Substitutions in a minibinder against a PadR family regulator

The target is the transcription regulator PadR N-terminal domain-containing protein from Eubacteriales.

Target sequence: MENRRNHLLAPRSVFNTTELYRMYVLKELSLGKSIYGKQIFDAFSEHFEGYPFPVSYSTIYTTLHKLEAEGFIKSWWKDDSSSKNRSTRLYRITDEGIRYFKLKDRDTLDSLKKTKALIDKFIELLSL

Starting binder sequence: MTKEELQVIYDEYTEIMDDIQQDMDAIEAAGGAGEDQKEYYEELKAVYEEQEADRQRVLAKINA

Structure prediction before any mutation:
């Protein structure tokens, strides 16, 4: 029997990732030029290279779809015949999306810091 | 855009669609019972269809 990777068995219910994906997408659209979902996906995959945190097209694109349905982002097909630009679907954050991000940003960060403190405490206790 | 550049974009849409299809297939194989799996599956389907429509726009430009 092949060895199991015990760190893959950590309870995922301790770590709510849905809001984190939403906040990351909104941050990317508010801070940089992420033109389409592939660019958002590639940026996210680069950030987590080497971490046990797989990023999928399904996760990114369903996050984009839900954010658009909620009015926090919008998308449209851009037909650009220039050889320098792609003809593809572009995403942009809305004013509502910016307001939502600013409202939730601090709470999300505070929640992450509390979770980290809990994890650090257990690491200390189990390392004795 | 050249047909070669359009083909690259087409293939990227195909890659995305194939990945989403794998996730839909995995949900079907697991036989989910809760409403959360049903809602997420419908989101995947909607996203798949959006990518498919966009890919068809690229195909139309290739064939123009």
């Amino acid at each position: 029997m092949e060895n199991r990777r015990n760190h893959l068995l950590a309870p995922r219910s301790v770590f709510n990732t849905t809001e984190l994906y939403r906040m990351y997408v909104l941050k990317e659209l508010s801070l940089g030029k992420s033109i389409y979902g592939k660019q958002i996906f590639d940026a996210f995959s680069e950030h987590f290279e080497g971490y046990p945190f797989p990023v999928s097209y399904s996760t990114i694109y369903t996050t984009l779809h839900k954010l658009e349905a909620e009015g926090f982002i919008k998308s449209w097909w851009k037909d650009d015949s220039s050889s320098k630009n792609r003809s593809t679907r572009l995403y942009r954050i809305t004013d509502e999306g910016i307001r939502y991000f600013k409202l939730k940003d601090r709470d999300t960060l505070d929640s992450l810091k509390k979770t980290k403190a809990l994890i650090d405490k257990f690491i200390e206790l189990l390392s004795l | 855009m050249t047909k070669e550049e359009l083909q690259v974009i087409y293939d990227e849409y195909t890659e995305i669609m194939d990945d989403i299809q794998q996730d839909m297939d995995a949900i079907e194989a697991a036989g989910g019972a809760g409403e959360d799996q049903k809602e997420y599956y419908e989101e995947l389907k909607a996203v798949y269809e959006e990518q498919e429509a966009d890919r068809q726009r690229v195909l139309a430009k290739i064939n123009a």

All structures and binding effects here are computed rather than measured, so experiments might show something different.

Does changing the binder's Asp23 to Asn, in helix 1, improve or worsen binding?

Result: It improves predicted binding. Both side chains hydrogen bond to target Ser58, but binder Asp19 now also bonds to that serine's side chain and backbone. Removing a nearby negative charge may help Asp19 settle there. This mutant becomes the template, the best design so far, on which further substitutions are made.

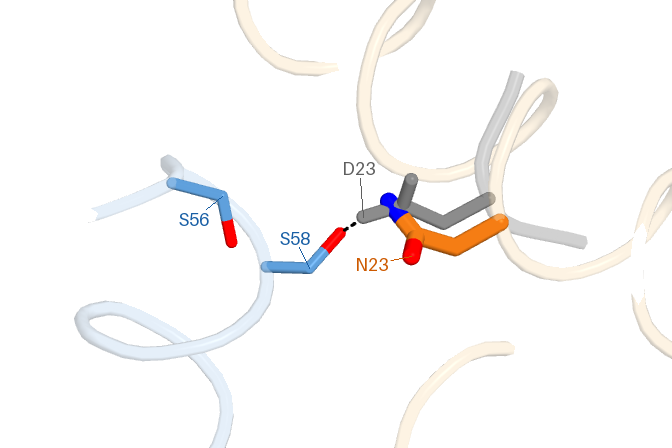
Asp23 to Asn near target Ser56 and Ser58, with the old side chain gray, the new one orange and target residues blue. Dashes in these pictures mark polar contacts in a single prediction; the discussion ignores those that don't recur across predictions.

Might the Leu44 to Val mutant, in helix 2, bind more poorly?

Result: Yes, poorer binding is expected. Leucine rests against target Thr62, whereas the shorter valine only grazes Thr62 and Ser58, suggesting that reach matters. Binder Asp19 also loses its bond to the Ser58 side chain. Leu44 stays.

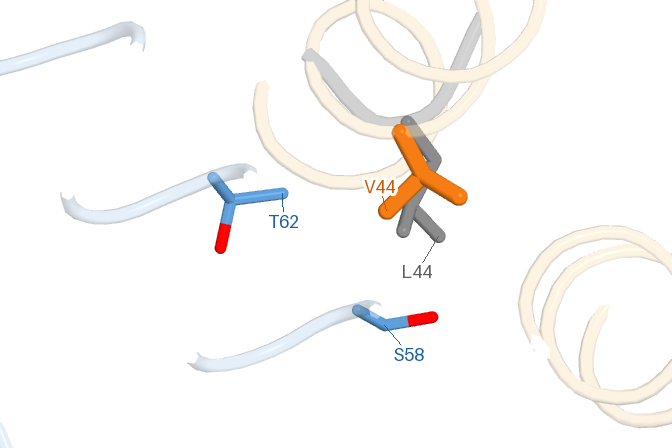
Leu44 to Val beside target Ser58 and Thr62.

True or false: Leu44 to Lys would impair recognition of the target?

Result: True, a large impairment is predicted. The mutant cannot be placed reliably, so its contacts are unknown. A charged group may be costly where leucine meets target Thr62.

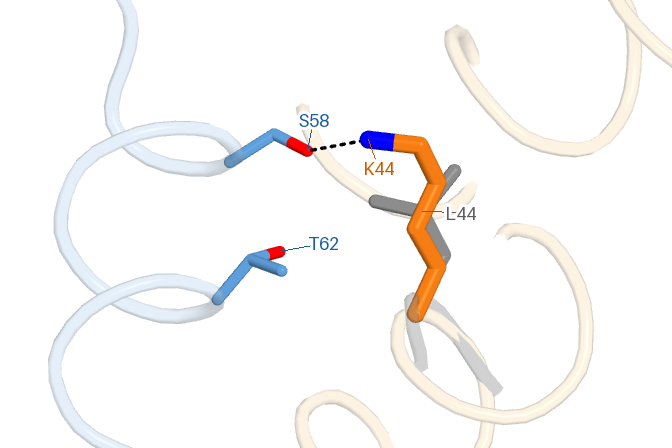
Leu44 to Lys beside target Ser58 and Thr62.

Is there reason to worry about combining Ile16 to Met in helix 1 with Gln51 to Phe in helix 2?

Result: Yes, binding is predicted to worsen greatly. Position 16 still touches target Tyr57 and Tyr61, and position 51 still touches Tyr61. However, binder Glu15 loses its hydrogen bond to Tyr57, and binder Lys61 leaves target Ser87. The new shapes may shift the helices, though neither substitution can be blamed alone.

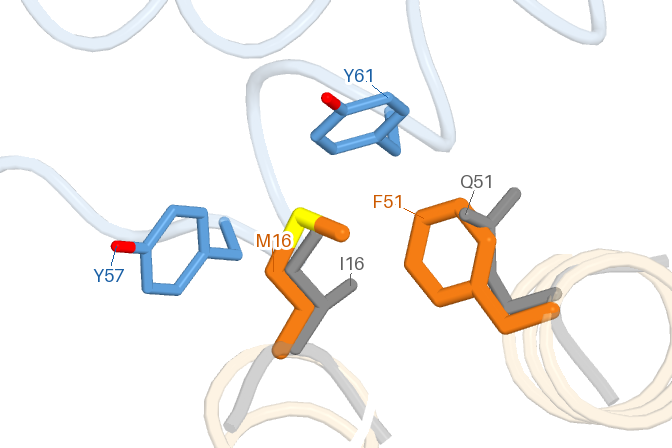
Ile16 to Met and Gln51 to Phe with target Tyr57 and Tyr61.

Does Asp54 to Val, in helix 2, improve or worsen binding?

Result: It sharply worsens predicted binding, and no dependable bound arrangement emerges. Aspartate lies against target Trp77 and Arg89 and forms a salt bridge with the arginine, which valine cannot supply.

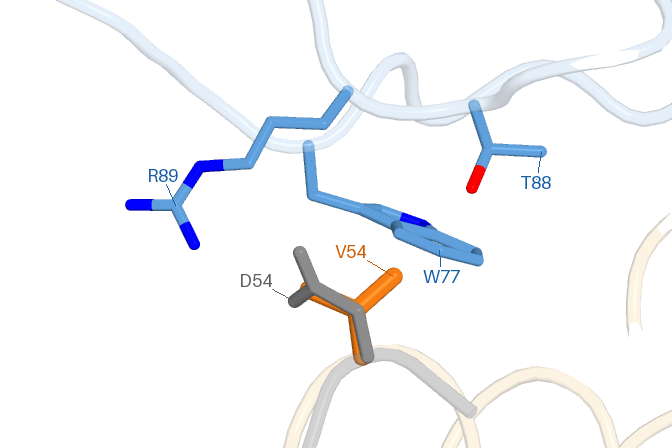
Asp54 to Val with target Trp77, Thr88 and Arg89.

Might a mutant carrying Ile20 to Ser in helix 1 and Val47 to Tyr in helix 2 bind more poorly?

Result: Yes, far poorer binding is expected, with the binder's placement uncertain. Val47 nestles among target Tyr61, Thr62 and His65, where tyrosine may not fit. Ile20 only brushes target Ser58 but could support the binder's fold. The two effects cannot be separated.

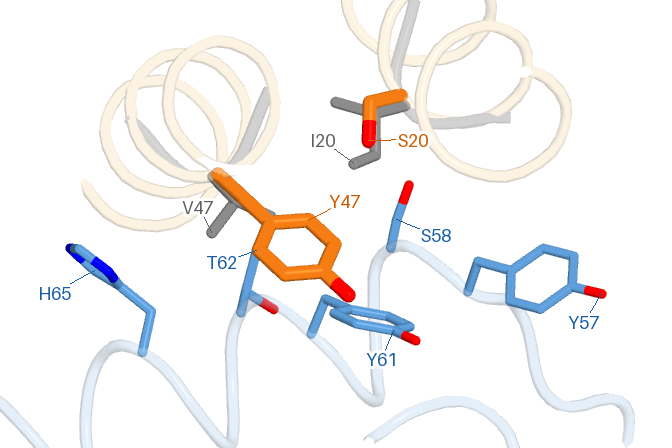
Ile20 to Ser and Val47 to Tyr, overlaid on the template's pose, with target Tyr57, Ser58, Tyr61, Thr62 and His65.

True or false: Glu15 to Phe, in helix 1, would impair recognition?

Result: True, modelled recognition is impaired. Phenylalanine keeps contact with target Tyr57 but loses glutamate's hydrogen bond to it, and an aromatic ring apparently does not compensate.

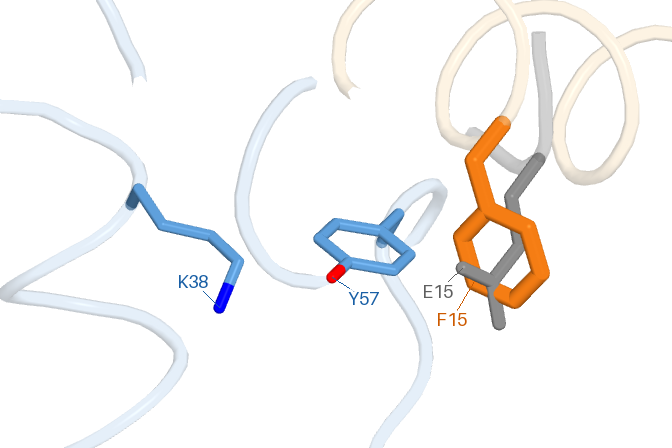
Glu15 to Phe with target Lys38 and Tyr57.

Should Leu44 to Glu be a concern?

Result: Yes, predicted binding is much worse, and no convincing complex forms. With valine and both charges faring worse than leucine, the spot beside target Thr62 seems to prefer a sufficiently long nonpolar side chain.

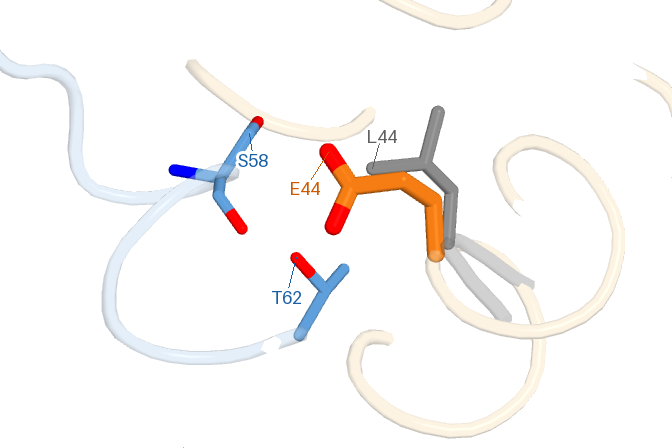
Leu44 to Glu, overlaid on the template's pose, with target Ser58 and Thr62.

Does Gln51 to Phe together with Arg57 to Lys, both in helix 2, improve or worsen binding?

Result: The pair greatly worsens computed binding and leaves the new contacts uncertain. In the template, Gln51 meets target Tyr61 and Arg57 meets target Trp77. Phe51 is a suspect, having appeared in another poor mutant, but it has not been tested alone.

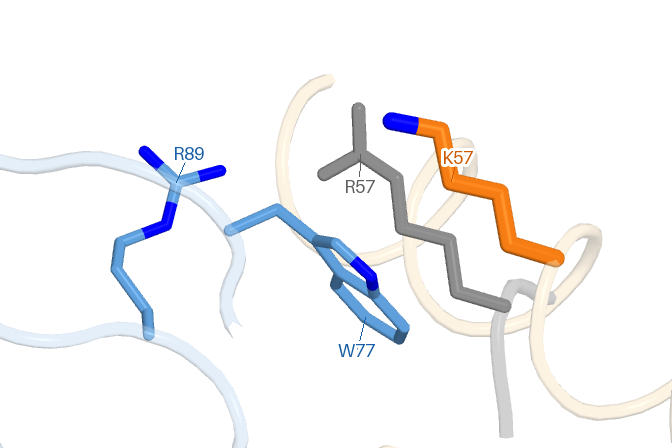
Arg57 to Lys with target Trp77 and Arg89.

Might Met1 to Gln, in the binder's N-terminal loop, weaken binding?

Result: No, better binding is expected. Glutamine keeps methionine's contact with target Arg86, while adding hydrogen bonds to the backbones of target Asp80 and Ser87 and to the Ser87 side chain. An amide appears well suited to this polar loop. Gln1 joins Asn23 in the template.

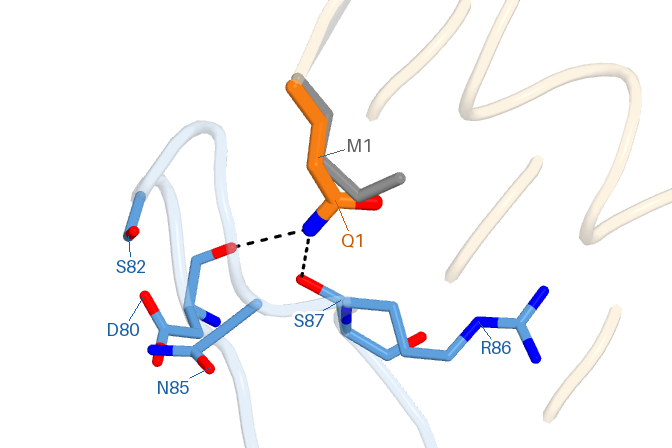
Met1 to Gln with target Asp80, Ser82, Asn85, Arg86 and Ser87.

True or false: Ile16 to Val plus Gln51 to Ile would impair recognition?

Result: True, recognition is predicted to suffer. Val16 still meets target Tyr57 and Tyr61, and Ile51 still meets Tyr61. Binder Glu50 moves away from target Glu68 and trades its contact and salt bridge with target Arg89 for a hydrogen bond to His65. Binder Tyr13 gains a bond to the Arg89 backbone. These mixed changes do not clearly explain the decline.

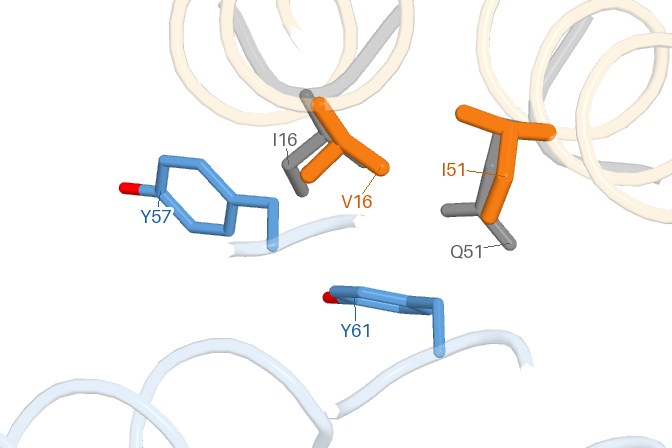
Ile16 to Val and Gln51 to Ile with target Tyr57 and Tyr61.

Is Lys61 to Leu, near the end of helix 2, cause for worry?

Result: No, it seems to leave predicted binding alone. Lysine's salt bridge with target Asp79 and contact with Ser87 give way to simple contact with Asp79, so the bridge looks dispensable. The template keeps Lys61.

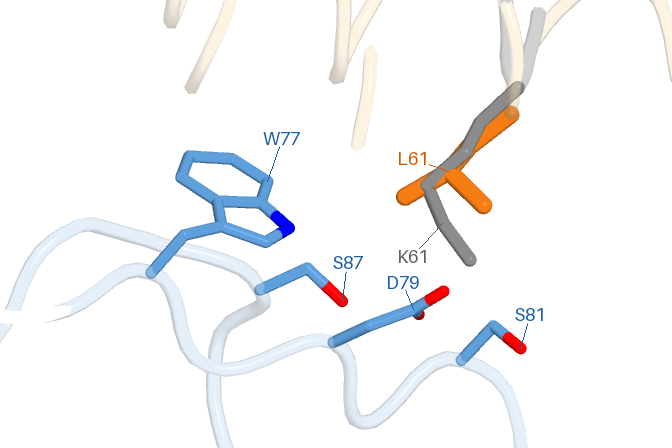
Lys61 to Leu with target Trp77, Asp79, Ser81 and Ser87.

Does Ala46 to Gln with Glu50 to Arg, both in helix 2, improve or worsen binding?

Result: The pair improves modelled binding. Alanine scarcely reaches target His65, whereas glutamine lies against it and forms a hydrogen bond. Binder Glu43 now touches His65 too. Arg50 turns a like-charge encounter with target Glu68 into a salt bridge and hydrogen bonds to target Ser75. It still touches target Arg89, though the former salt bridge becomes a meeting of positive charges. The gains apparently outweigh that cost, and both substitutions enter the template with their separate contributions unknown.

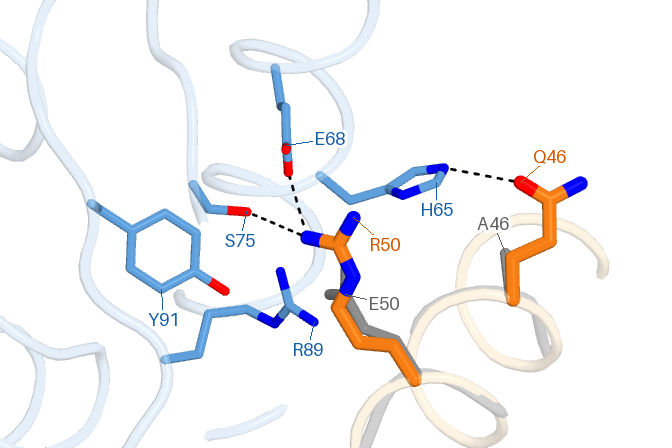
Ala46 to Gln and Glu50 to Arg with target His65, Glu68, Ser75, Arg89 and Tyr91.

Might Arg57 to Lys on its own weaken binding?

Result: No, similar binding is expected. Either side chain leans on target Trp77 and puts a positive charge near target Arg89. This points further to Phe51 in the earlier pairing, although the template has since changed. Arg57 stays.

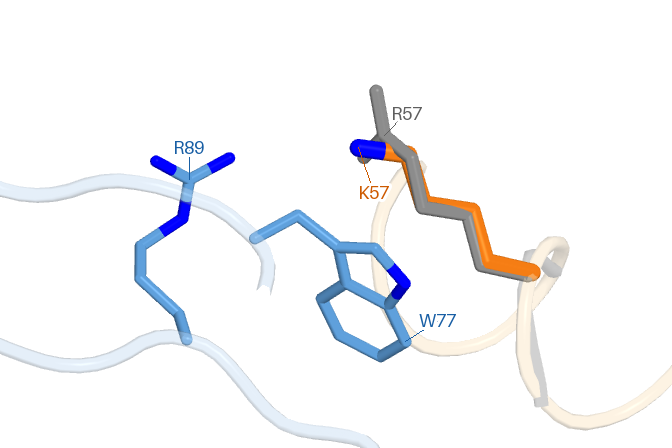
Arg57 to Lys beside target Trp77 and Arg89.

True or false: Asp19 to Glu, in helix 1, would impair recognition?

Result: False, predicted recognition stays steady. Glutamate retains the contact with target Tyr57 and the bonds to Ser58, adding contact with Ser56 and a bond to the Tyr57 backbone. Binder Leu44 also meets Ser58. The extra contacts bring no evident benefit, so Asp19 stays.

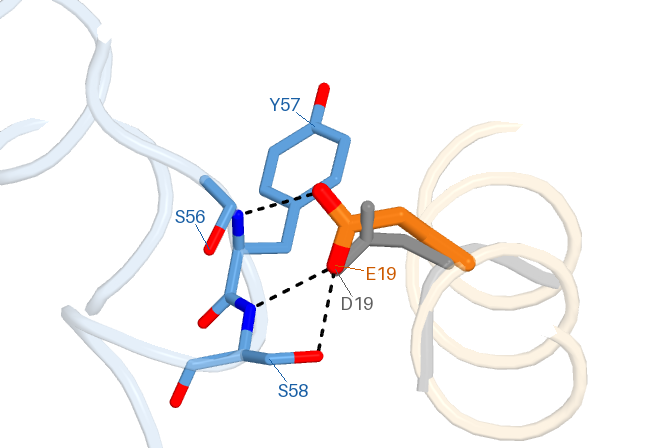
Asp19 to Glu with target Ser56, Tyr57 and Ser58.

Should Asp36 to Glu, in helix 2, raise concern?

Result: No, computed binding is about the same. Neither residue makes lasting contact with the target, and the charge is conserved. The template is unchanged.

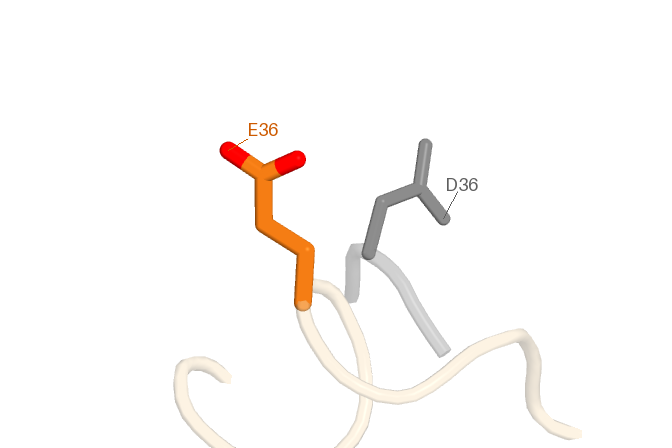
Asp36 to Glu, with no target residue close enough to draw.

Does reverting Gln1 to Met improve or worsen binding?

Result: It greatly worsens predicted binding. Methionine still touches target Arg86 but loses glutamine's contact and hydrogen bonds with Ser87. Binder Tyr13 also loses its bond to target Thr88. This supports a role for Gln1 as a polar anchor, and it stays.

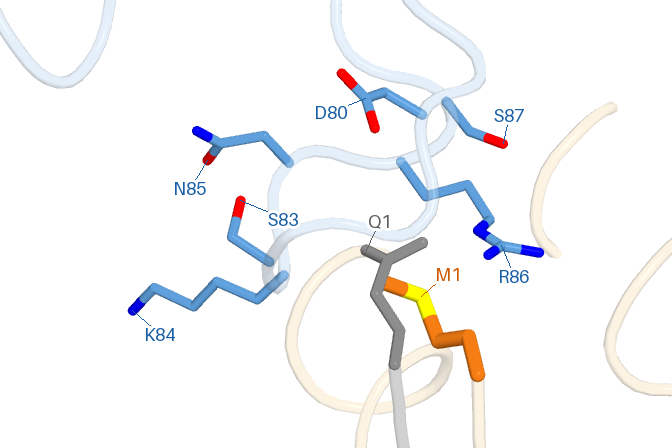
Gln1 to Met with target Asp80, Ser83, Lys84, Asn85, Arg86 and Ser87.

Might Asp54 to Val weaken binding now that the template carries Arg50?

Result: Yes, far poorer binding is expected, again without a trustworthy placement. Asp54 still supplies the template's salt bridge to target Arg89, and it may also offset the positive charges of binder Arg50 and Arg57 nearby. It is retained.

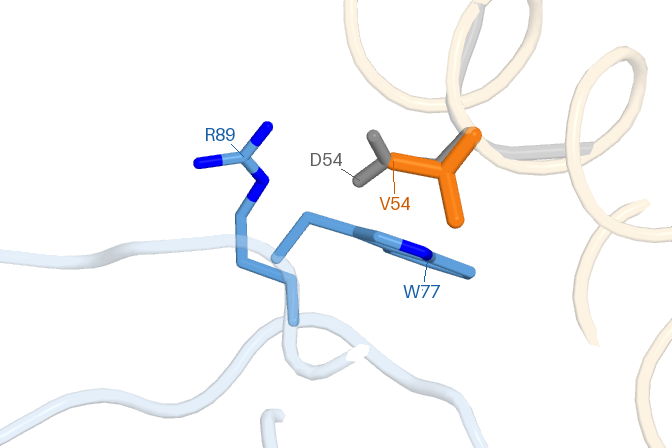
Asp54 to Val, overlaid on the template's pose, with target Trp77 and Arg89.

The best design overall carries Met1 to Gln, Asp23 to Asn, Ala46 to Gln and Glu50 to Arg. It is predicted to bind far better than the starting binder, with a confidently modelled interface.

Final binder sequence: QTKEELQVIYDEYTEIMDDIQQNMDAIEAAGGAGEDQKEYYEELKQVYERQEADRQRVLAKINA

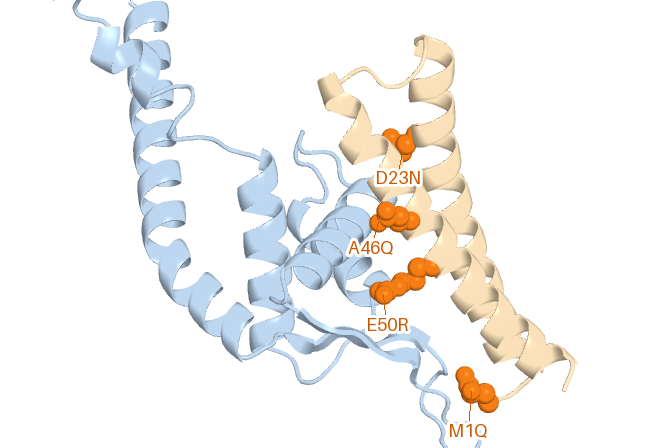
The whole final complex, with the target pale blue, the binder pale orange and side chains that differ from the start as orange spheres.

Against this target, the predictions favor hydrogen-bonding side chains along the binder's N-terminus and first helix: Gln1 for the target loop around Ser87, Glu15 for target Tyr57, and neutral Asn23 with either acidic residue at position 19 for target Ser58. On the second helix, they favor nonpolar Leu44 against target Thr62 and acidic Asp54 against target Arg89. They also favor the combination of Gln46 and Arg50, which reach target His65 and Glu68 respectively.

Around target Tyr61, the predictions support keeping binder Ile16, Val47 and Gln51, although these were changed only in double mutants. Binder positions 36, 57 and 61 tolerate the single substitutions tried. The changes to avoid are shortening or charging position 44, replacing the polar groups at positions 1, 15 or 54 with hydrophobic ones and, less certainly, placing aromatic rings at positions 47 or 51.